# Side-chain replacements in a minibinder against phage P1-related protein

The target is a bacterial phage P1-related protein.

Target sequence: MSLPGWLPPLEELKAYGGDFSRYLEAIYQIFCTDFVESKLEFAGKRLALKRHPVIQGKEATFWHMISEGDDEAERLPDLRRSERIRWPKPIIENAADSALKVWREPKGSGHRLLIWFAEAQYLVVLDERKDYILPWTAYPVEREHQQRKLEKRWEQYSEGN

Starting binder: MPRLRYRPDEPPSAELAERLARRLLEYSEMVAGLDTQWSVQLQFSAMPYRKVANVLKSGGRLSAEEVRTFRKFARLARHFERQVEERLA

Here is the predicted structure of the unmutated complex.
């Protein structure tokens, strides 16, 4: 499979000798470059960050990006998410690329923006606010059944509901 | 491999925090060839104990929230120990 030239390679733990402490700091610096120090926009709105709770000196959005689980007290890093830390920014920047399926759907009292990269089996989720967007989470979706549900949601919402 | 020993309500100390961190890191090395994700989770779980140990060694004090957090992670360390022992048995 040939992925787009703008998609960076994985950031792999083995490059750090399996030392998670070093790896965690490295992927956090990538996150900082891409989302803290960067001036990203999407759909006419600037991107901001969900700061709180701050855990080990790092913002909540960072932990959402690399971790699996709904309980902040039990949330643990996920290697499949962590190694793709370089992916959310270029996916957001290239959302007009025909390889990416983009839609807006209701979530609670507001909306979420989703970017589905079917070829890479990867989903980026953004939380839409009145005047800004929060990158919320991003993760692989490898089960075919779940991929089909995403395709159906894209079809449903990309036609204006 | 000797079991991690501590009392559930044992007050935080630098020595206890170091033992918990060291033990979790030892377990992470033991499972690294079996399950990399699990090894990562064990390494991550050791990090708060190293921080607590450093604070206490420098003569600092833990807040009430930090003490509660320490005790929570100590219970999690025992849980991880049990899982590792079951896998390696």
């Amino acid at each position: 499979m040939s992925l787009p030239g703008w998609l960076p390679p994985l950031e792999e733990l083995k490059a750090y000798g399996g030392d998670f402490s070093r790896y965690l700091e490295a992927i956090y610096q990538i996150f900082c470059t891409d989302f803290v120090e960067s001036k990203l926009e999407f759909a006419g709105k600037r991107l901001a960050l969900k700061r709180h709770p701050v855990i080990q000196g790092k913002e909540a959005t960072f932990w959402h990006m690399i971790s699996e689980g709904d309980d902040e007290a039990e949330r643990l890093p996920d290697l499949r998410r962590s190694e793709r830390i370089r992916w959310p920014k270029p996916i957001i920047e290239n959302a007009a690329d025909s390889a990416l399926k983009v839609w807006r759907e209701p979530k609670g009292s507001g909306h979420r923006l989703l970017i589905w990269f079917a070829e890479a089996q990867y989903l980026v989720v953004l939380d839409e606010r009145k005047d800004y967007i929060l990158p919320w989470t991003a993760y692989p979706v490898e089960r075919e059944h779940q991929q089909r549900k995403l395709e159906k949601r894209w079809e449903q919402y990309s036609e204006g509901n | 491999m000797p079991r991690l020993r501590y009392r559930p309500d044992e007050p935080p100390s630098a020595e206890l925090a170091e033992r918990l961190a060291r033990r979790l890191l030892e377990y992470s090395e033991m499972v690294a060839g079996l399950d990399t994700q699990w090894s990562v989770q064990l390494q991550f779980s050791a990090m708060p104990y190293r921080k607590v140990a450093n604070v206490l060694k420098s003569g600092g004090r833990l807040s009430a929230e930090e003490v509660r957090t320490f005790r929570k992670f100590a219970r999690l360390a025992r849980h991880f120990e049990r899982q590792v022992e079951e896998r390696l048995a």

All structures and outcomes here are computed predictions, not laboratory measurements.

## Round 1: Trp38 to Leu and Lys72 to Arg

Would these binder replacements be worth keeping? Yes, predicted binding improves, and this becomes the baseline.

Position 38 has no steady target contact before or after, and Arg72 gives up lysine's faint touch on target Ala73 and Glu74. A hydrogen bond to the target's Pro77 backbone passes from binder Gln37 to Gln41. These contacts do not explain the gain.

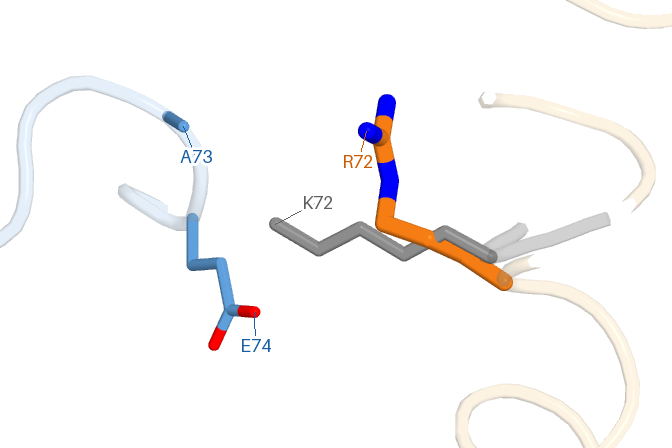
Lys72 to Arg, with the old side chain gray, the new one orange, and target Ala73 and Glu74 blue. In every panel, a dashed line is a polar contact in that particular model; a bond that most other predictions lack is treated as absent in the text.

## Round 2: Gln41 to Tyr and Phe44 to Leu

Is this pair likely to harm binding? Yes, the prediction is far worse.

In the baseline, Phe44 nestles against target Phe20, Trp63, Leu76 and Pro77, while binder Gln41 meets the last two. The variant cannot be placed reliably. Leucine may fill that hydrophobic patch poorly, but either replacement could be responsible.

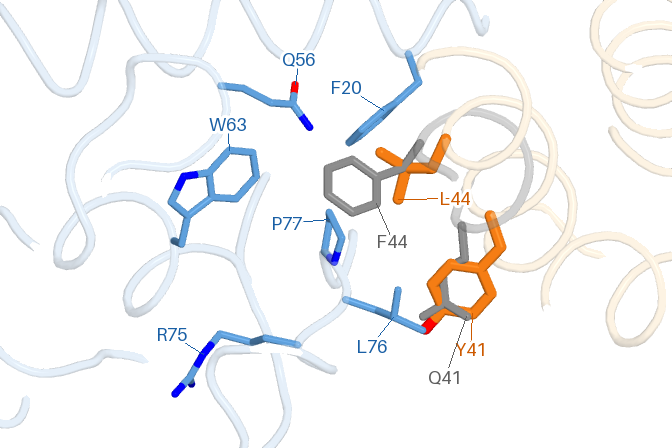
Gln41 to Tyr and Phe44 to Leu, with target Phe20, Trp63 and Leu76.

## Round 3: Val40 to Tyr and Gln41 to Ser

Should I prioritize this pair? No, predicted binding falls steeply.

Binder Val40 lies against target Phe20 and Leu79, and the variant has no dependable docking position. A bulky, polar-tipped tyrosine may suit that spot badly, though shortening binder Gln41 could also matter.

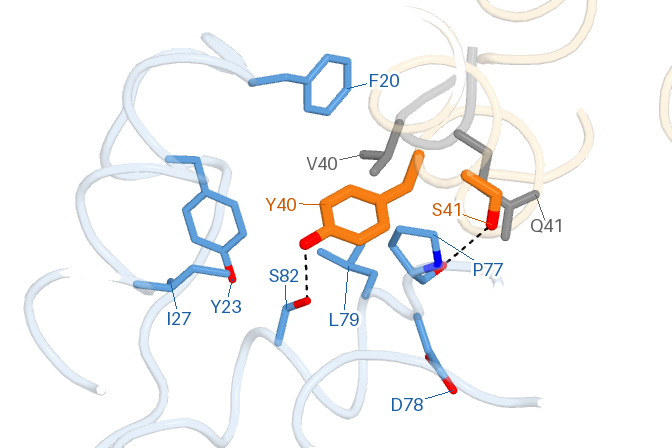
Val40 to Tyr and Gln41 to Ser, with target Phe20, Pro77 and Leu79.

## Round 4: Gln41 to Ala and Phe44 to Tyr

Are these good or bad for binding? Bad, by a large predicted margin.

Alanine cannot make glutamine's side-chain hydrogen bond to target Pro77, and tyrosine adds a hydroxyl to a ring in nonpolar surroundings. No convincing complex emerges, and the effects cannot be separated.

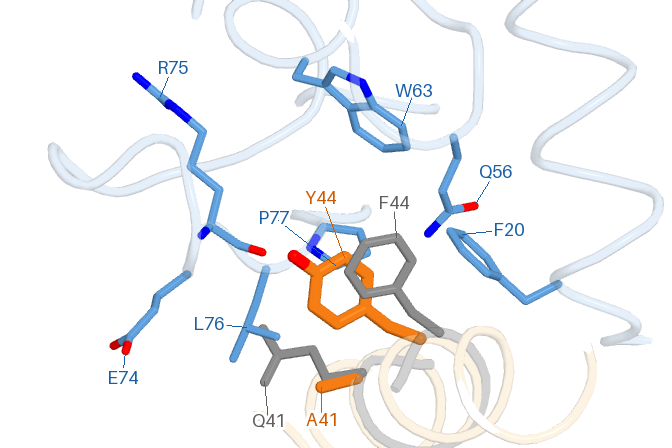
Gln41 to Ala and Phe44 to Tyr, overlaid on the baseline pose, with target Phe20, Trp63 and Pro77.

## Round 5: Val40 to Phe and Phe44 to Tyr

If adopted, would these be worth keeping? No, modelled binding declines.

Tyr44 keeps phenylalanine's partners, and Phe40 reaches beyond target Phe20 and Leu79 to Tyr23, Pro77 and Asp78. Binder Gln37 gains a hydrogen bond to target Asp78, but binder Gln43 loses its bonds to the target backbone at Gly18 and Phe20. The added bulk may cost more in fit than it gains in contact.

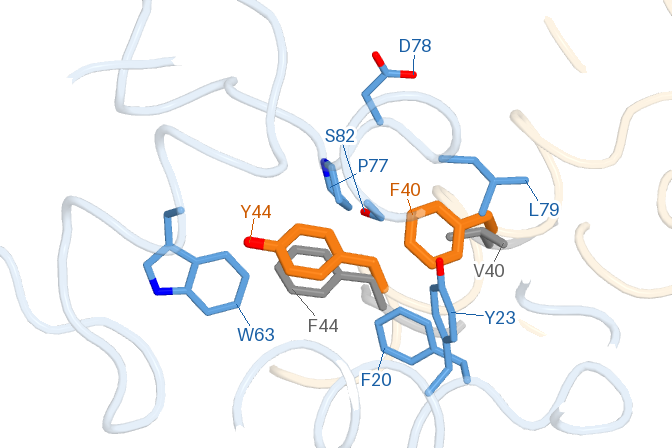
Val40 to Phe and Phe44 to Tyr, with target Phe20, Tyr23, Trp63 and Leu79.

## Round 6: Gln37 to Tyr

Is this replacement likely to be harmful? Yes, the predicted loss is large.

Gln37 rests on target Asp78 and hydrogen-bonds to the Leu79 backbone. Tyrosine alone leaves the binder's placement uncertain, suggesting that a rigid ring cannot stand in for the flexible amide along this loop.

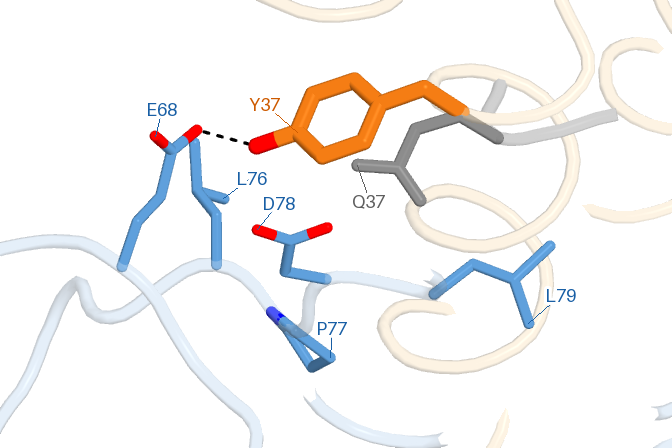
Gln37 to Tyr, with target Pro77, Asp78 and Leu79.

## Round 7: Gln37 to Arg and Phe44 to Met

Does this pair deserve priority? No, computed binding drops sharply.

Arginine might seem a match for target Asp78, yet no reliable complex forms. The variant gives up both the amide that bonds to target Leu79 and the ring against Phe20 and Trp63, and either loss could matter.

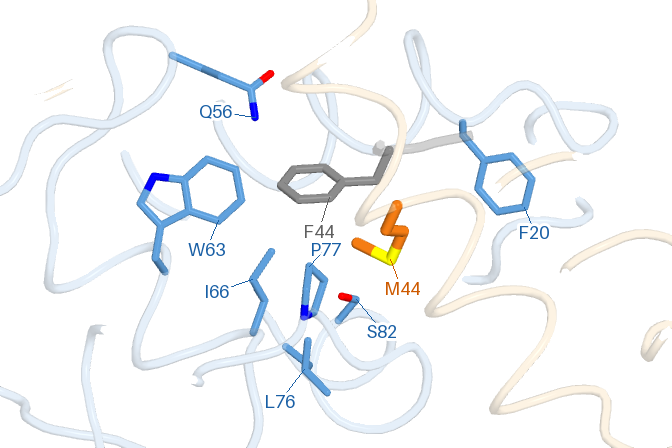
Phe44 to Met, with target Phe20, Trp63 and Leu76.

## Round 8: Gln41 to Leu and Gln43 to Leu

Are these leucines good or bad for binding? Very bad, in the prediction.

Binder Gln41 hydrogen-bonds to the target backbone at Pro77, and binder Gln43 does so at Gly18 and Phe20. Leucine has similar bulk but no polar group, which may explain why the variant finds no clear seat.

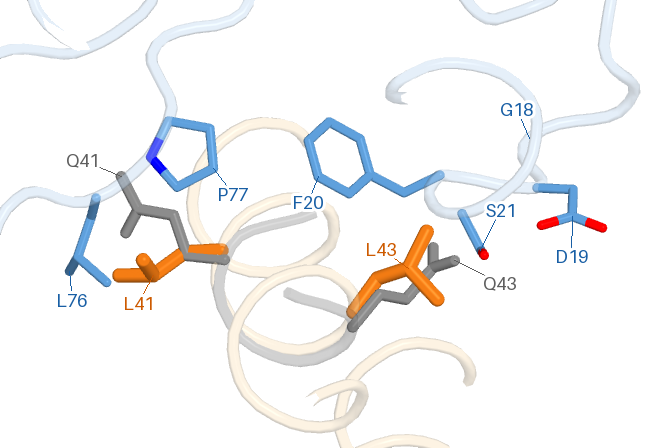
Gln41 to Leu and Gln43 to Leu, overlaid on the baseline pose, with target Gly18, Phe20 and Pro77.

## Round 9: Ala14 to Pro and Phe44 to Met

Would this pair be worth keeping? No, expected binding declines greatly.

Ala14 makes no steady target contact, but proline could disturb the binder's first helix. Methionine lacks the flat face that Phe44 offers target Phe20 and Trp63. Either could account for the uncertain docking.

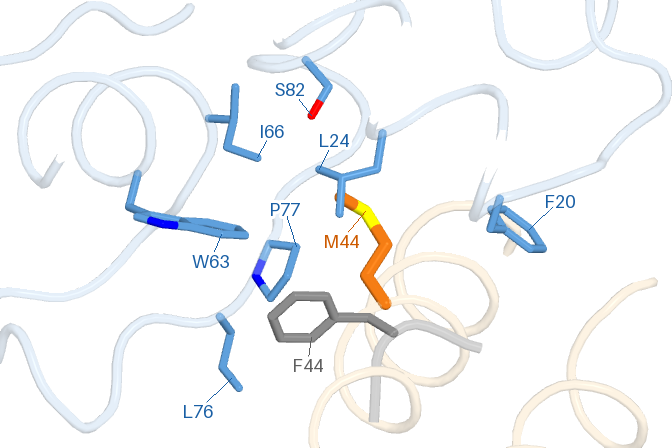
Phe44 to Met, with target Phe20, Leu24 and Trp63.

## Round 10: Phe44 to Leu and Pro48 to Lys

Are these likely to hurt binding? Yes, severely, according to the prediction.

Binder Pro48 only grazes target Gln56, whereas binder Phe44 is central to the hydrophobic contact. With no trustworthy complex to inspect, the lost ring is a plausible cause, though lysine is not cleared.

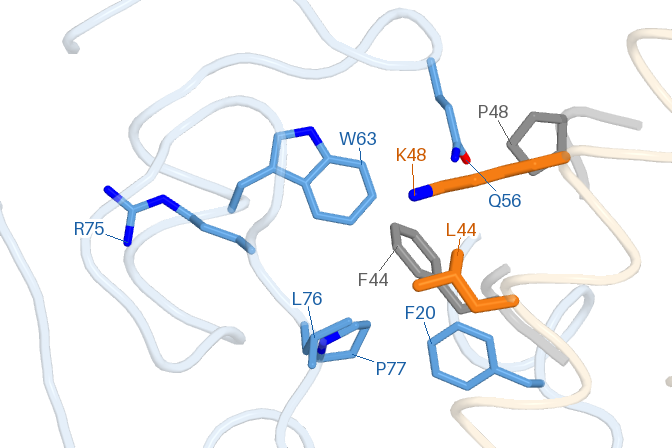
Phe44 to Leu and Pro48 to Lys, with target Phe20, Gln56 and Trp63.

## Round 11: Gln41 to Ala

Should I prioritize this replacement? No, predicted binding falls a long way.

Gln41 leans on target Leu76 and bonds to the Pro77 backbone, while the alanine variant has no settled placement. A methyl group seems insufficient here, although which property it lacks is unclear. This replacement alone could account for round 4.

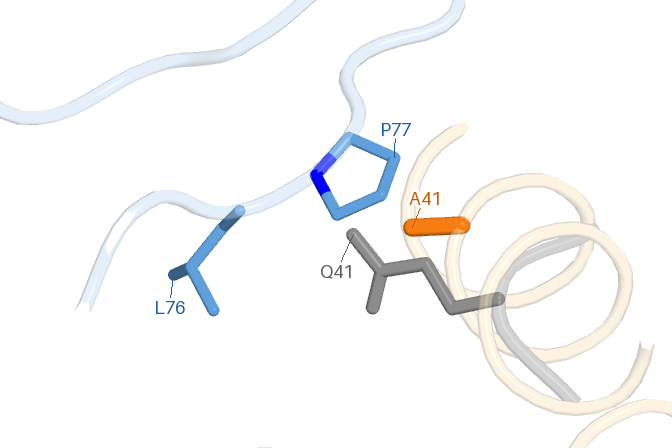
Gln41 to Ala, with target Leu76 and Pro77.

## Round 12: Gln41 to Glu and Gln43 to Phe

Is this pair good or bad for binding? Neither, as the prediction is about level, so the baseline stays.

The binder sits differently, however. Glu41 has no steady contact, and position 43 leaves target Gly18 and Phe20 for Phe42, Ala95, Ala96 and Val102. The tie therefore does not show that the original site tolerates these replacements.

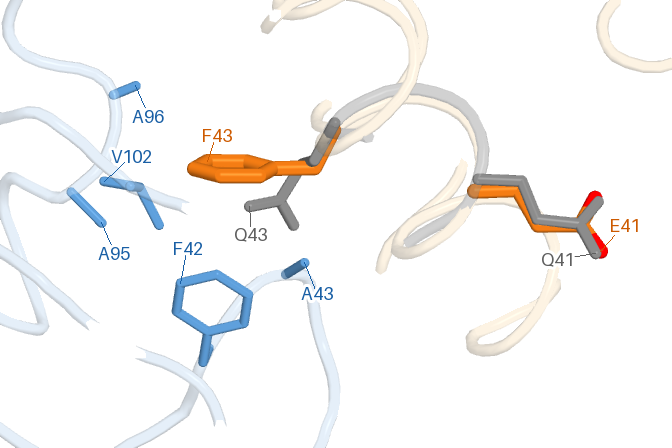
Gln41 to Glu and Gln43 to Phe, with the old binder overlaid on the new pose and target Phe42, Ala95, Ala96 and Val102.

## Round 13: Gln43 to Ile and Phe44 to Ile

If adopted, would these be worth keeping? No, modelled binding is far weaker.

Isoleucine can reproduce neither Gln43's hydrogen bonds to the target backbone nor Phe44's aromatic surface. Both original side chains meet target Phe20, so a poorer fit there may explain the lack of a credible complex.

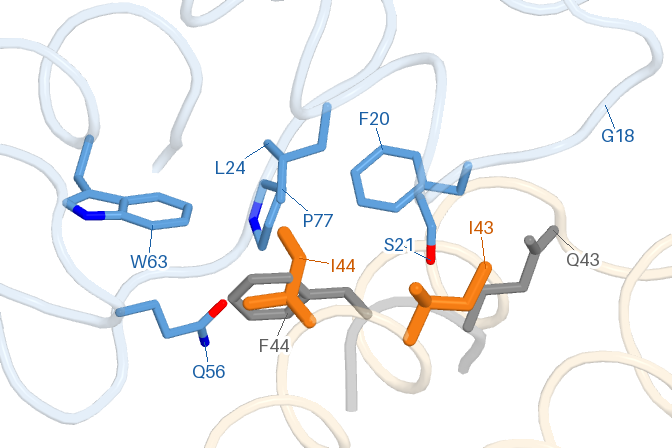
Gln43 to Ile and Phe44 to Ile, with target Gly18, Phe20 and Trp63.

## Round 14: Gln41 to Met and Phe44 to Leu

Is this pair likely to be harmful? Yes, a large loss is predicted.

The amide beside target Pro77 and the ring beside target Trp63 both go, and docking becomes unreliable. Leu44 has now fared badly with several companions, which casts suspicion on it without isolating it.

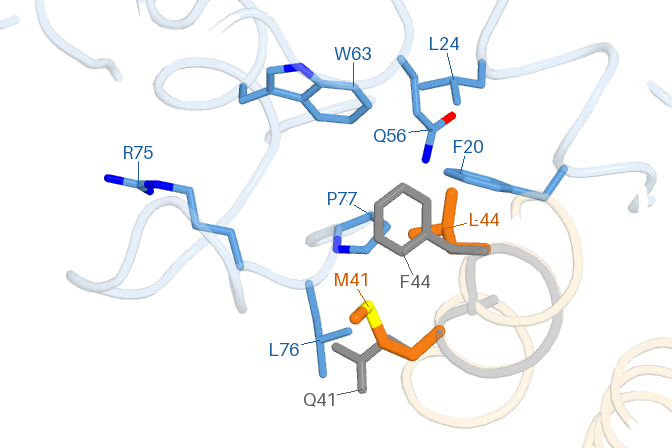
Gln41 to Met and Phe44 to Leu, overlaid on the baseline pose, with target Phe20, Trp63 and Pro77.

## Round 15: Thr36 to Val and Tyr49 to Leu

Should I prioritize this pair? Yes, predicted binding rises, and both join the baseline.

Valine swaps threonine's hydroxyl for a methyl and still rests on target Leu79, plausibly a better hydrophobic match. Position 49 has no steady target contact either way. Binder Gln37 regains its hydrogen bond to target Pro77, and binder Arg72 gains bonds to the target backbone at Ala73 and Glu74. Neither replacement can take sole credit.

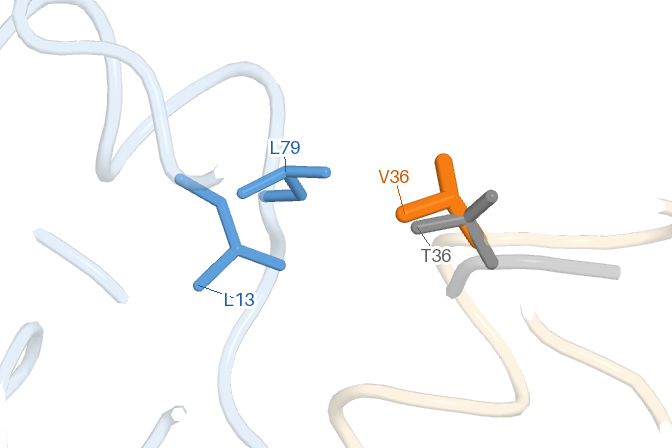
Thr36 to Val, with target Leu13 and Leu79.

## Round 16: Val36 to Pro and Gln43 to Tyr

Are these good or bad for binding? Bad, with a steep predicted decline.

The variant has no well-defined position on the target. Proline may alter the binder helix where it meets target Leu79, and tyrosine is unlikely to preserve glutamine's bonds to target Gly18 and Phe20.

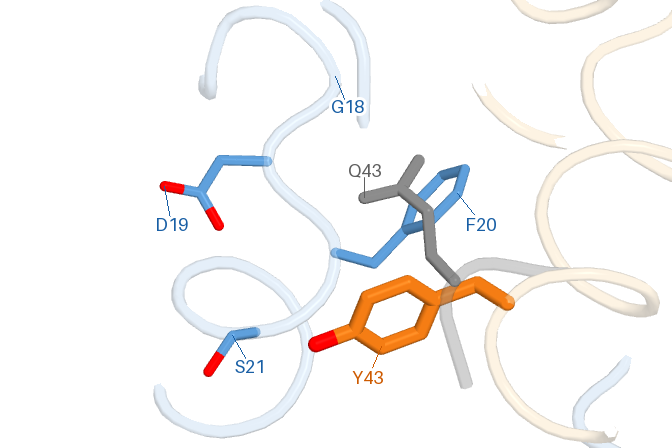
Gln43 to Tyr, with target Gly18, Asp19, Phe20 and Ser21.

## Round 17: Gln41 to Thr

Would this replacement be worth keeping? Yes, predicted binding improves, and it enters the baseline.

Threonine only brushes target Leu76, where glutamine packed against it. Binder Gln37 loses contact with target Asp78, and binder Arg72 loses a hydrogen bond to the target's Arg75 backbone. The contacts do not explain the gain, or why threonine fares so much better than alanine.

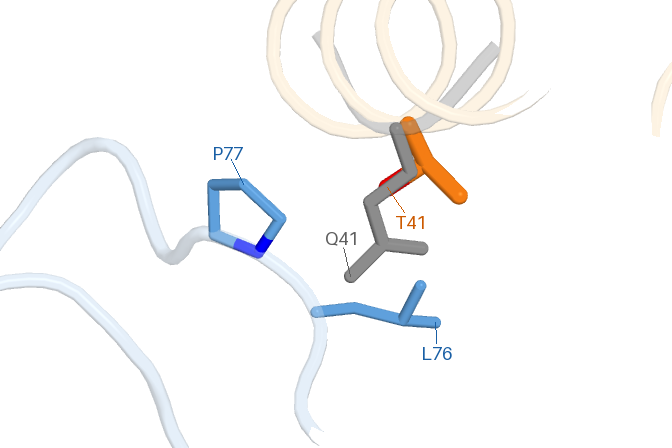
Gln41 to Thr, with target Leu76 and Pro77.

## What the predictions favor

The best design carries Thr36 to Val, Trp38 to Leu, Gln41 to Thr, Tyr49 to Leu and Lys72 to Arg. It is predicted to bind far better than the start, with a confidently modelled interface.

Final binder: MPRLRYRPDEPPSAELAERLARRLLEYSEMVAGLDVQLSVTLQFSAMPLRKVANVLKSGGRLSAEEVRTFRRFARLARHFERQVEERLA

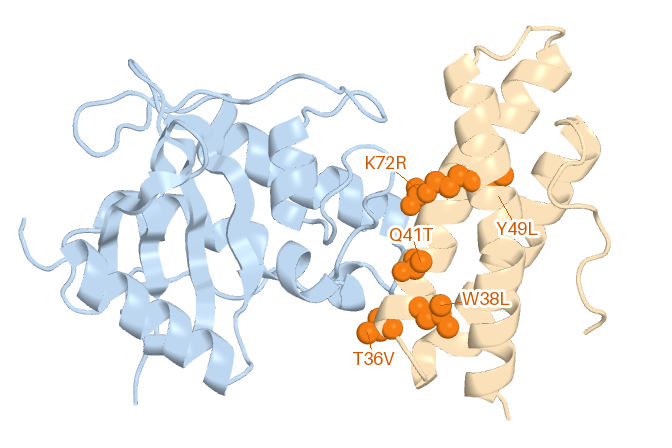
The final complex, with the target pale blue, the binder pale orange and side chains that differ from the start as orange spheres.

The predictions favor a hydrophobic face on the binder's second helix. Compact Val36 and Val40 cover target Leu79, the latter also reaching target Phe20. Binder Phe44 sits against target Phe20, Trp63, Leu76 and Pro77, and binder Met47 meets target Ser21 and Leu24.

Glutamines are favored for bonding to the target backbone, with binder Gln37 reaching Pro77 and Leu79, and binder Gln43 reaching Gly18 and Phe20. From the binder's third helix, Arg72 bonds to the backbone of target Glu74, and Phe73 lies on target Leu76. Binder position 41 does best with threonine and poorly with alanine.

The predictions argue against tyrosine at binder position 37. They also discourage aromatic bulk at 40, losing the amide at 43 and replacing phenylalanine at 44, although those lessons rest on paired replacements.